Variants of a nanobody against human mitochondrial protein C2orf69

The target, C2orf69: SSCSQARTMNPGGSGGARCSLSAEVRRRQCLQLSTVPGADPQRSNELLLLAAAGEGLERQDLPGDPAKEEPQPPPQHHVLYFPGDVQNYHEIMTRHPENYQWENWSLENVATILAHRFPNSYIWVIKCSRMHLHKFSCYDNFVKSNMFGAPEHNTDFGAFKHLYMLLVNAFNLSQNSLSKKSLNVWNKDSIASNCRSSPSHTTNGCQGEKVRTCEKSDESAMSFYPPSLNDASFTLIGFSKGCVVLNQLLFELKEAKKDKNIDAFIKSIRTMYWLDGGHSGGSNTWVTYPEVLKEFAQTGIIVHTHVTPYQVRDPMRSWIGKEHKKFVQILGDLGMQVTSQIHFTKEAPSIENHFRVHEVF

The starting nanobody, numbered sequentially along its chain: QVQLQESGGGLVQPGSSLRLSCAASGFTFSKYDMHWVRQAPGKGPEWVSSISYFGSYTNYATSVKGRFSISRDNPSKTLYLQMNSLRPEDSAVYYCAKDSEPYWKNSSQDHRGQGTQVTVSS

All structures and effects on binding are computed rather than measured, and could be mistaken.

The first variant changes the binder's N to L at position 59, in CDR2, and Q to W at position 109, in CDR3. N59 lies against target H132 and hydrogen-bonds to the backbone of target L133, while Q109 grazes target M147. The variant is predicted to bind far less tightly than the starting design, and neither change is kept. It cannot be placed reliably on the target. Leucine's inability to form a side-chain hydrogen bond may matter, but the two effects cannot be separated.

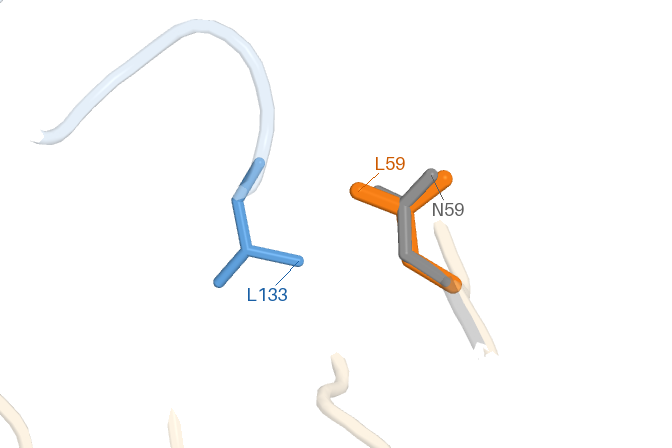
N to L at position 59 near target L133, with the old binder overlaid on the new pose (old side chain gray, new orange, target blue). These views use one predicted model apiece and draw its polar contacts as dashes; a bond that most other predictions lack is treated as absent in the text.

The next variant pairs F to S at position 54, in CDR2, with Q to Y at position 109. F54 rests on target H96 and P97, and Q109 only brushes target M147. According to the model, the pair likely enhances binding, giving the best design so far. S54 hydrogen-bonds to target E98 through both backbone and side chain, binder S52 also bonds to E98, and Y109 meets target F148. Either the polar network or the aromatic contact could account for the gain.

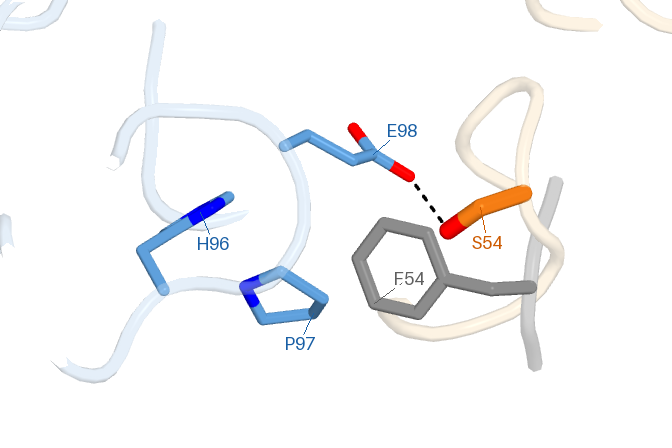
F to S at position 54, with target H96, P97 and E98.

With both changes in place, S to N at position 52 alters a CDR2 residue that hydrogen-bonds to target E98. Predicted binding is much weaker than for the best design so far, so serine stays. No dependable pose emerges; the longer amide may not fit where the small hydroxyl meets the glutamate.

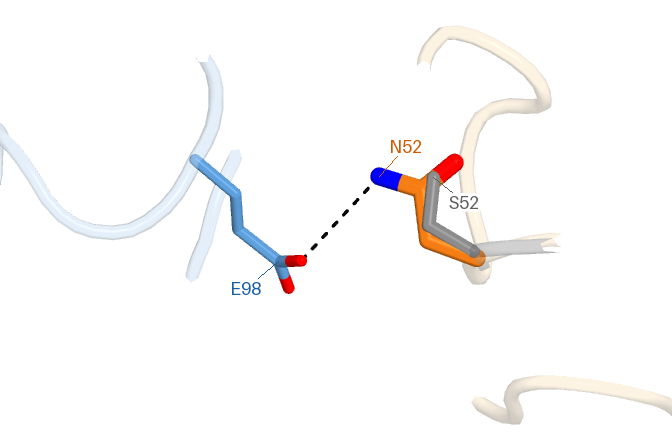
S to N at position 52 near target E98, with the old binder overlaid on the new pose.

In CDR3, E to H at position 101 replaces an acidic residue close to the like charge of target D314. The change is expected to leave binding about as it is and is not kept. H101 only skims target M316, which suggests that removing the repulsion is not enough by itself.

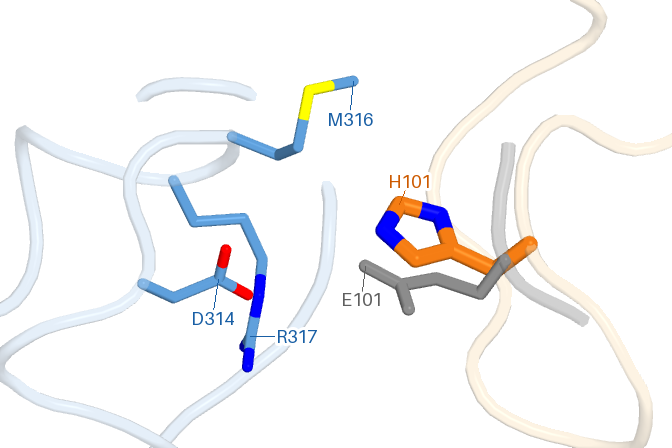
E to H at position 101, with target D314, M316 and R317.

E to K at position 101 reverses that same charge beside target D314. For this variant, modelled binding probably deteriorates slightly, and lysine is set aside. K101 forms a salt bridge with D314 and lies against target M316 and R317. The nearby positive charge of R317 may cancel the benefit of the bridge.

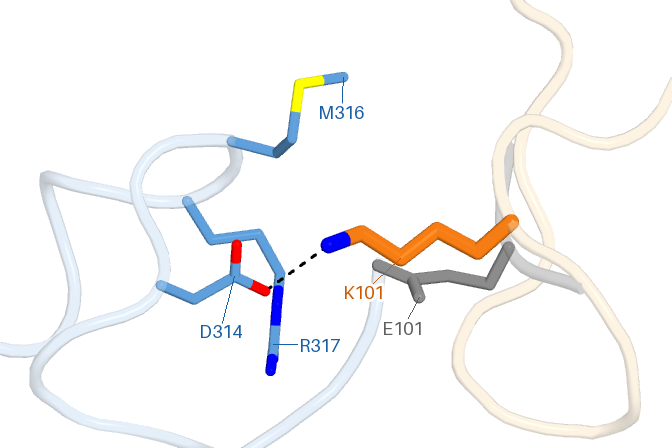
E to K at position 101, with target D314, M316 and R317.

E to Y at position 101 puts a neutral aromatic ring in place of the acid near target D314. This variant is predicted to bind more tightly than the best design so far and replaces it. Y101 packs against target M316 and R317 and hydrogen-bonds to the M316 backbone. The site appears to reward packing without charge, since histidine makes little contact and lysine packs but brings a repulsion of its own.

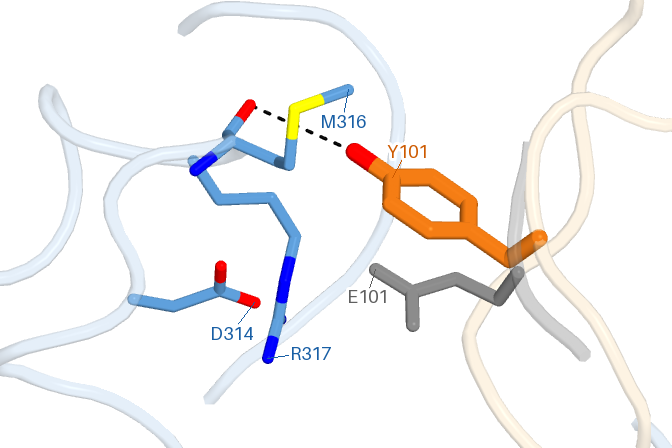
E to Y at position 101, with target D314, M316 and R317.

Further along CDR3, N to R at position 106 lengthens a residue that sits against target H279 and S280. The model indicates that this likely diminishes binding, and the change is dropped. On the target, R106 gains a salt bridge with D85 and hydrogen bonds to S240 and the G278 backbone, but it also approaches the positive R317. That repulsion, with lost contacts from binder Y103 to target K135 and binder W104 to target W102, may outweigh the new bonds.

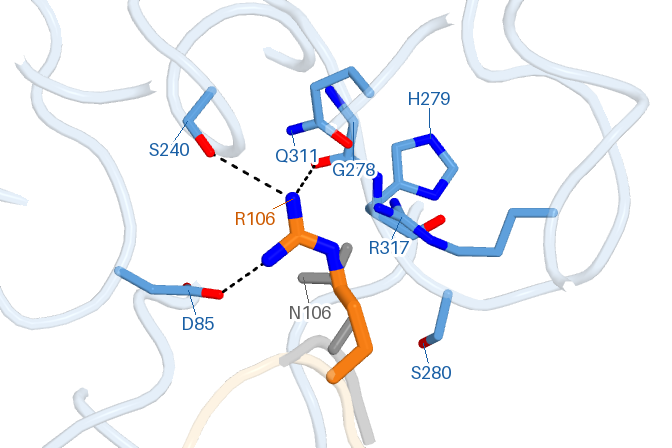
N to R at position 106, with target residues including D85, S240, G278 and R317.

In CDR1, D to A at position 33 replaces a residue that touches target L133 and forms a salt bridge with target K135. Computed binding is far weaker than for the best design so far, and aspartate is retained. The binder has no reliable placement, consistent with the salt bridge serving as an anchor.

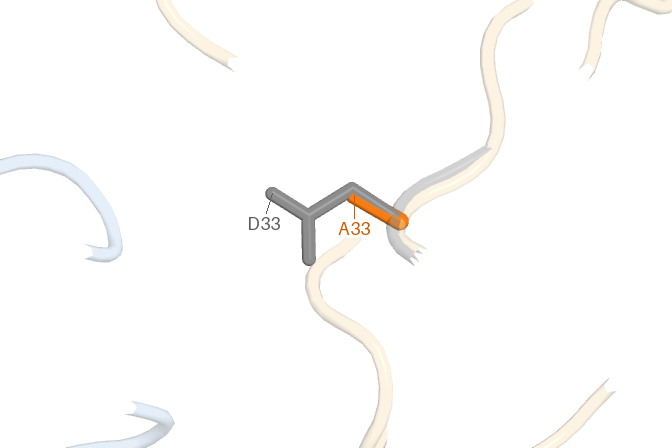
D to A at position 33, with the old binder overlaid on the new pose.

N to S at position 106 shortens the side chain lying against target H279 and S280. The change is expected to improve binding and is carried forward. S106 keeps both contacts and adds a hydrogen bond to the S280 backbone, while binder S56 and P102 reach target P97 and M316, respectively. A small hydroxyl seems to fit here more easily than asparagine or arginine.

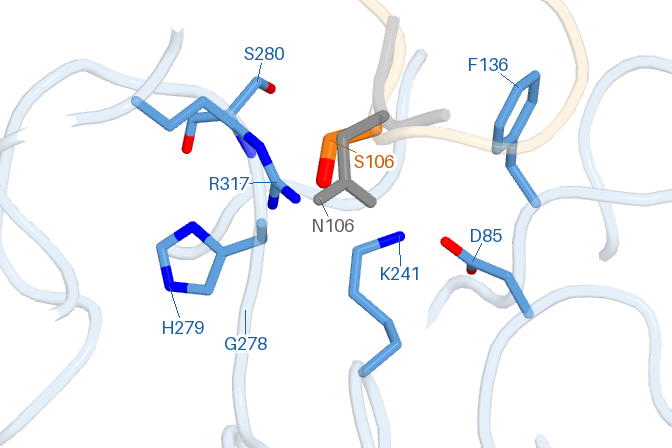
N to S at position 106, with target residues including H279, S280 and R317.

Back in CDR2, Y to N at position 53 replaces a ring that rests on target E98. In the prediction, binding probably deteriorates sharply, so tyrosine remains. N53 makes its own hydrogen bond to E98, but binder S52 and S54 lose theirs. The ring may hold the loop in the shape those serines need.

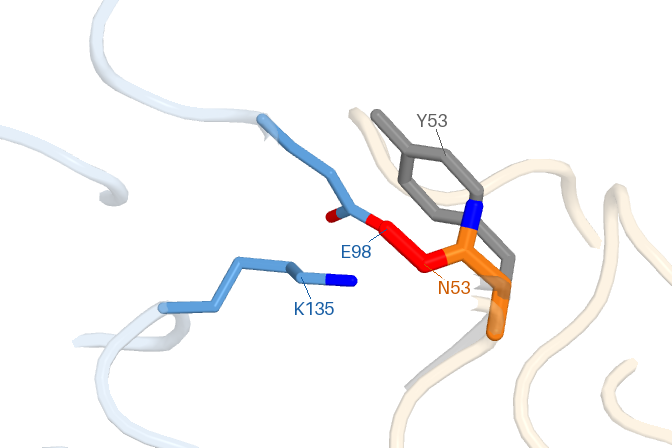
Y to N at position 53, with target E98 and K135.

Another variant combines S to K at position 100 with S to E at position 108, both in CDR3. S100 makes only glancing contact with target M316, as S108 does with target F148 and S280. The variant is predicted to bind more tightly and becomes the best design so far. E108 settles against S280 and K100 still hardly reaches M316, while binder P102 and S106 lose some packing. These small shifts do not clearly explain the gain, and neither change can be credited alone.

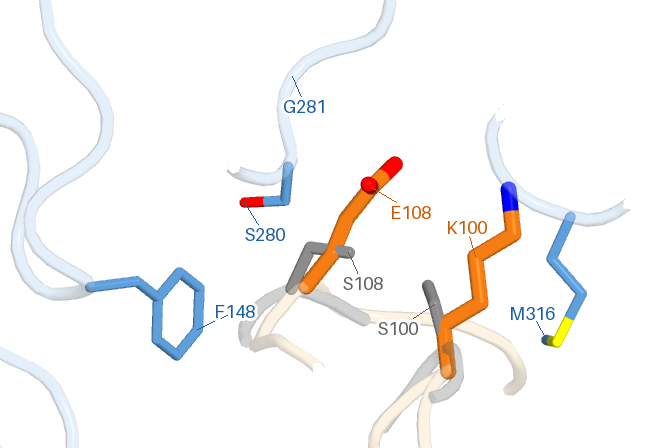
S to K at position 100 and S to E at position 108, with target F148, S280, G281 and M316.

Y to E at position 53 substitutes an acid for the ring lying on target E98. By the model's account, this likely diminishes binding greatly, and it is not adopted. E53 makes a backbone hydrogen bond to E98 but sets one negative charge beside another, and binder N59, Y103 and W104 lose hydrogen bonds to the target. Repulsion may contribute, although the similar result with neutral asparagine points to loss of the ring as a shared cause.

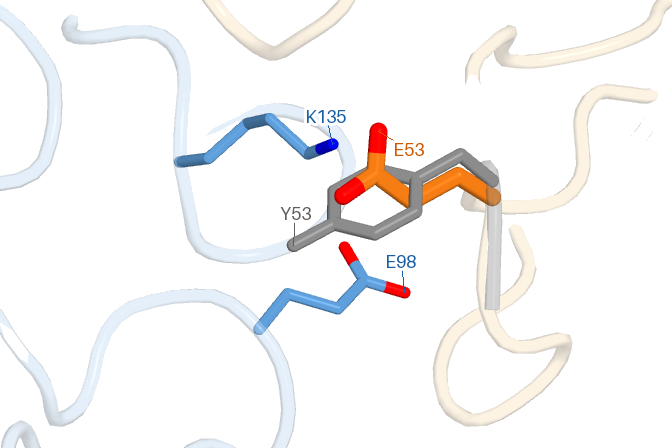
Y to E at position 53, with target E98 and K135.

W to N at position 104 replaces a large CDR3 residue that contacts target V86, E98, Q101, W102 and I351 and hydrogen-bonds to N99 and the E98 backbone. The variant is computed to bind about as strongly as the best design so far, which keeps its tryptophan. N104 still touches V86 and bonds to N99, and it adds a hydrogen bond to target K135. That bond may offset the lost packing.

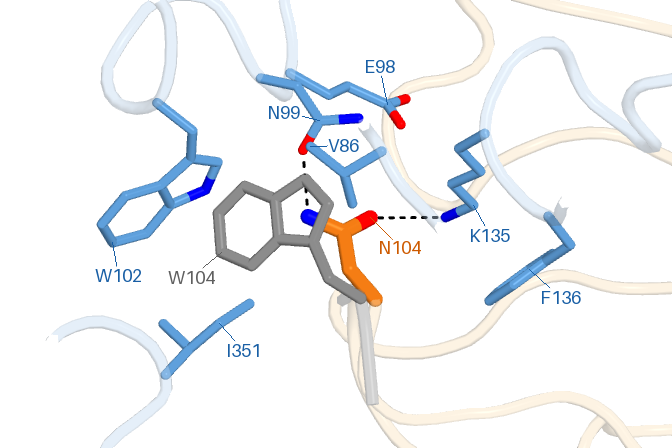
W to N at position 104, with target residues including V86, N99, K135 and I351.

Y to M at position 57 exchanges a CDR2 ring lying across target H96, P97, L133 and H134 for a flexible side chain. Predicted binding probably remains about the same, and the change is not kept. M57 retains the contacts with both histidines, which may be most of what this position needs.

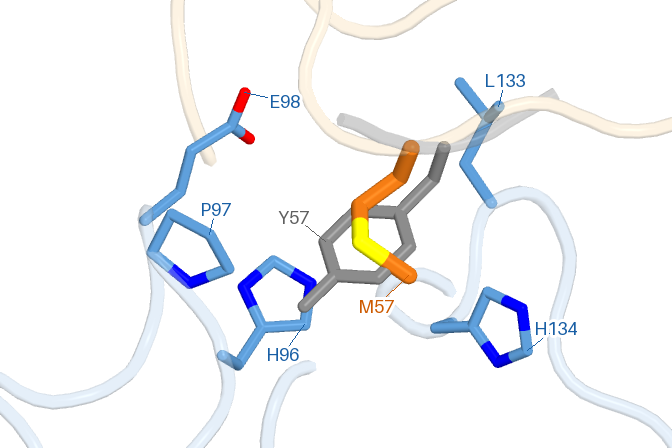
Y to M at position 57, with target H96, P97, E98, L133 and H134.

The best design overall carries F to S at position 54, S to K at 100, E to Y at 101, N to S at 106, S to E at 108 and Q to Y at 109. It is predicted to bind far more tightly than the starting design, with a confidently modelled interface.

Its sequence: QVQLQESGGGLVQPGSSLRLSCAASGFTFSKYDMHWVRQAPGKGPEWVSSISYSGSYTNYATSVKGRFSISRDNPSKTLYLQMNSLRPEDSAVYYCAKDKYPYWKSSEYDHRGQGTQVTVSS

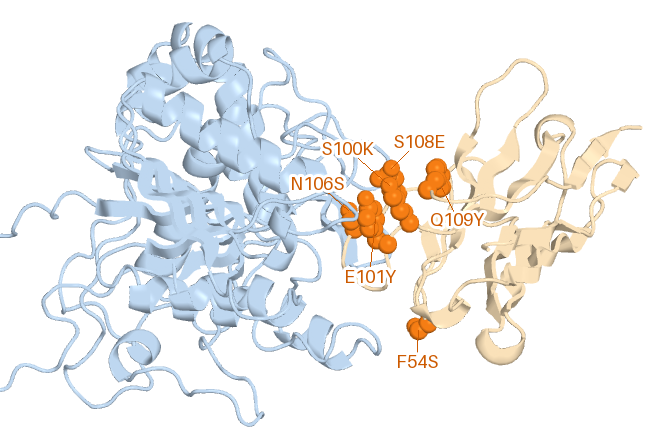
The final complex, with the target pale blue, the binder pale orange and side chains that differ from the start as orange spheres.

Against this target, the predictions favor a binder with aspartate at 33 to pair with target K135, and a tyrosine at 53 flanked by serines that hydrogen-bond to target E98. In CDR3 they favor a neutral tyrosine at 101 against target M316 and R317, and a small hydroxyl at 106 beside target S280. Binder S54, K100, E108 and Y109 belong to the favored design, as does N59, but the evidence for each comes only from paired changes. Positions 57 and 104 are more tolerant than their broad contacts suggest, accepting methionine and asparagine, respectively.

The predictions argue against removing the acid at 33, enlarging the serine at 52, giving up the ring at 53, or placing a positive charge near target R317 from 101 or 106. A new salt bridge or hydrogen bond appears to help little when it brings like charges together or displaces existing bonds.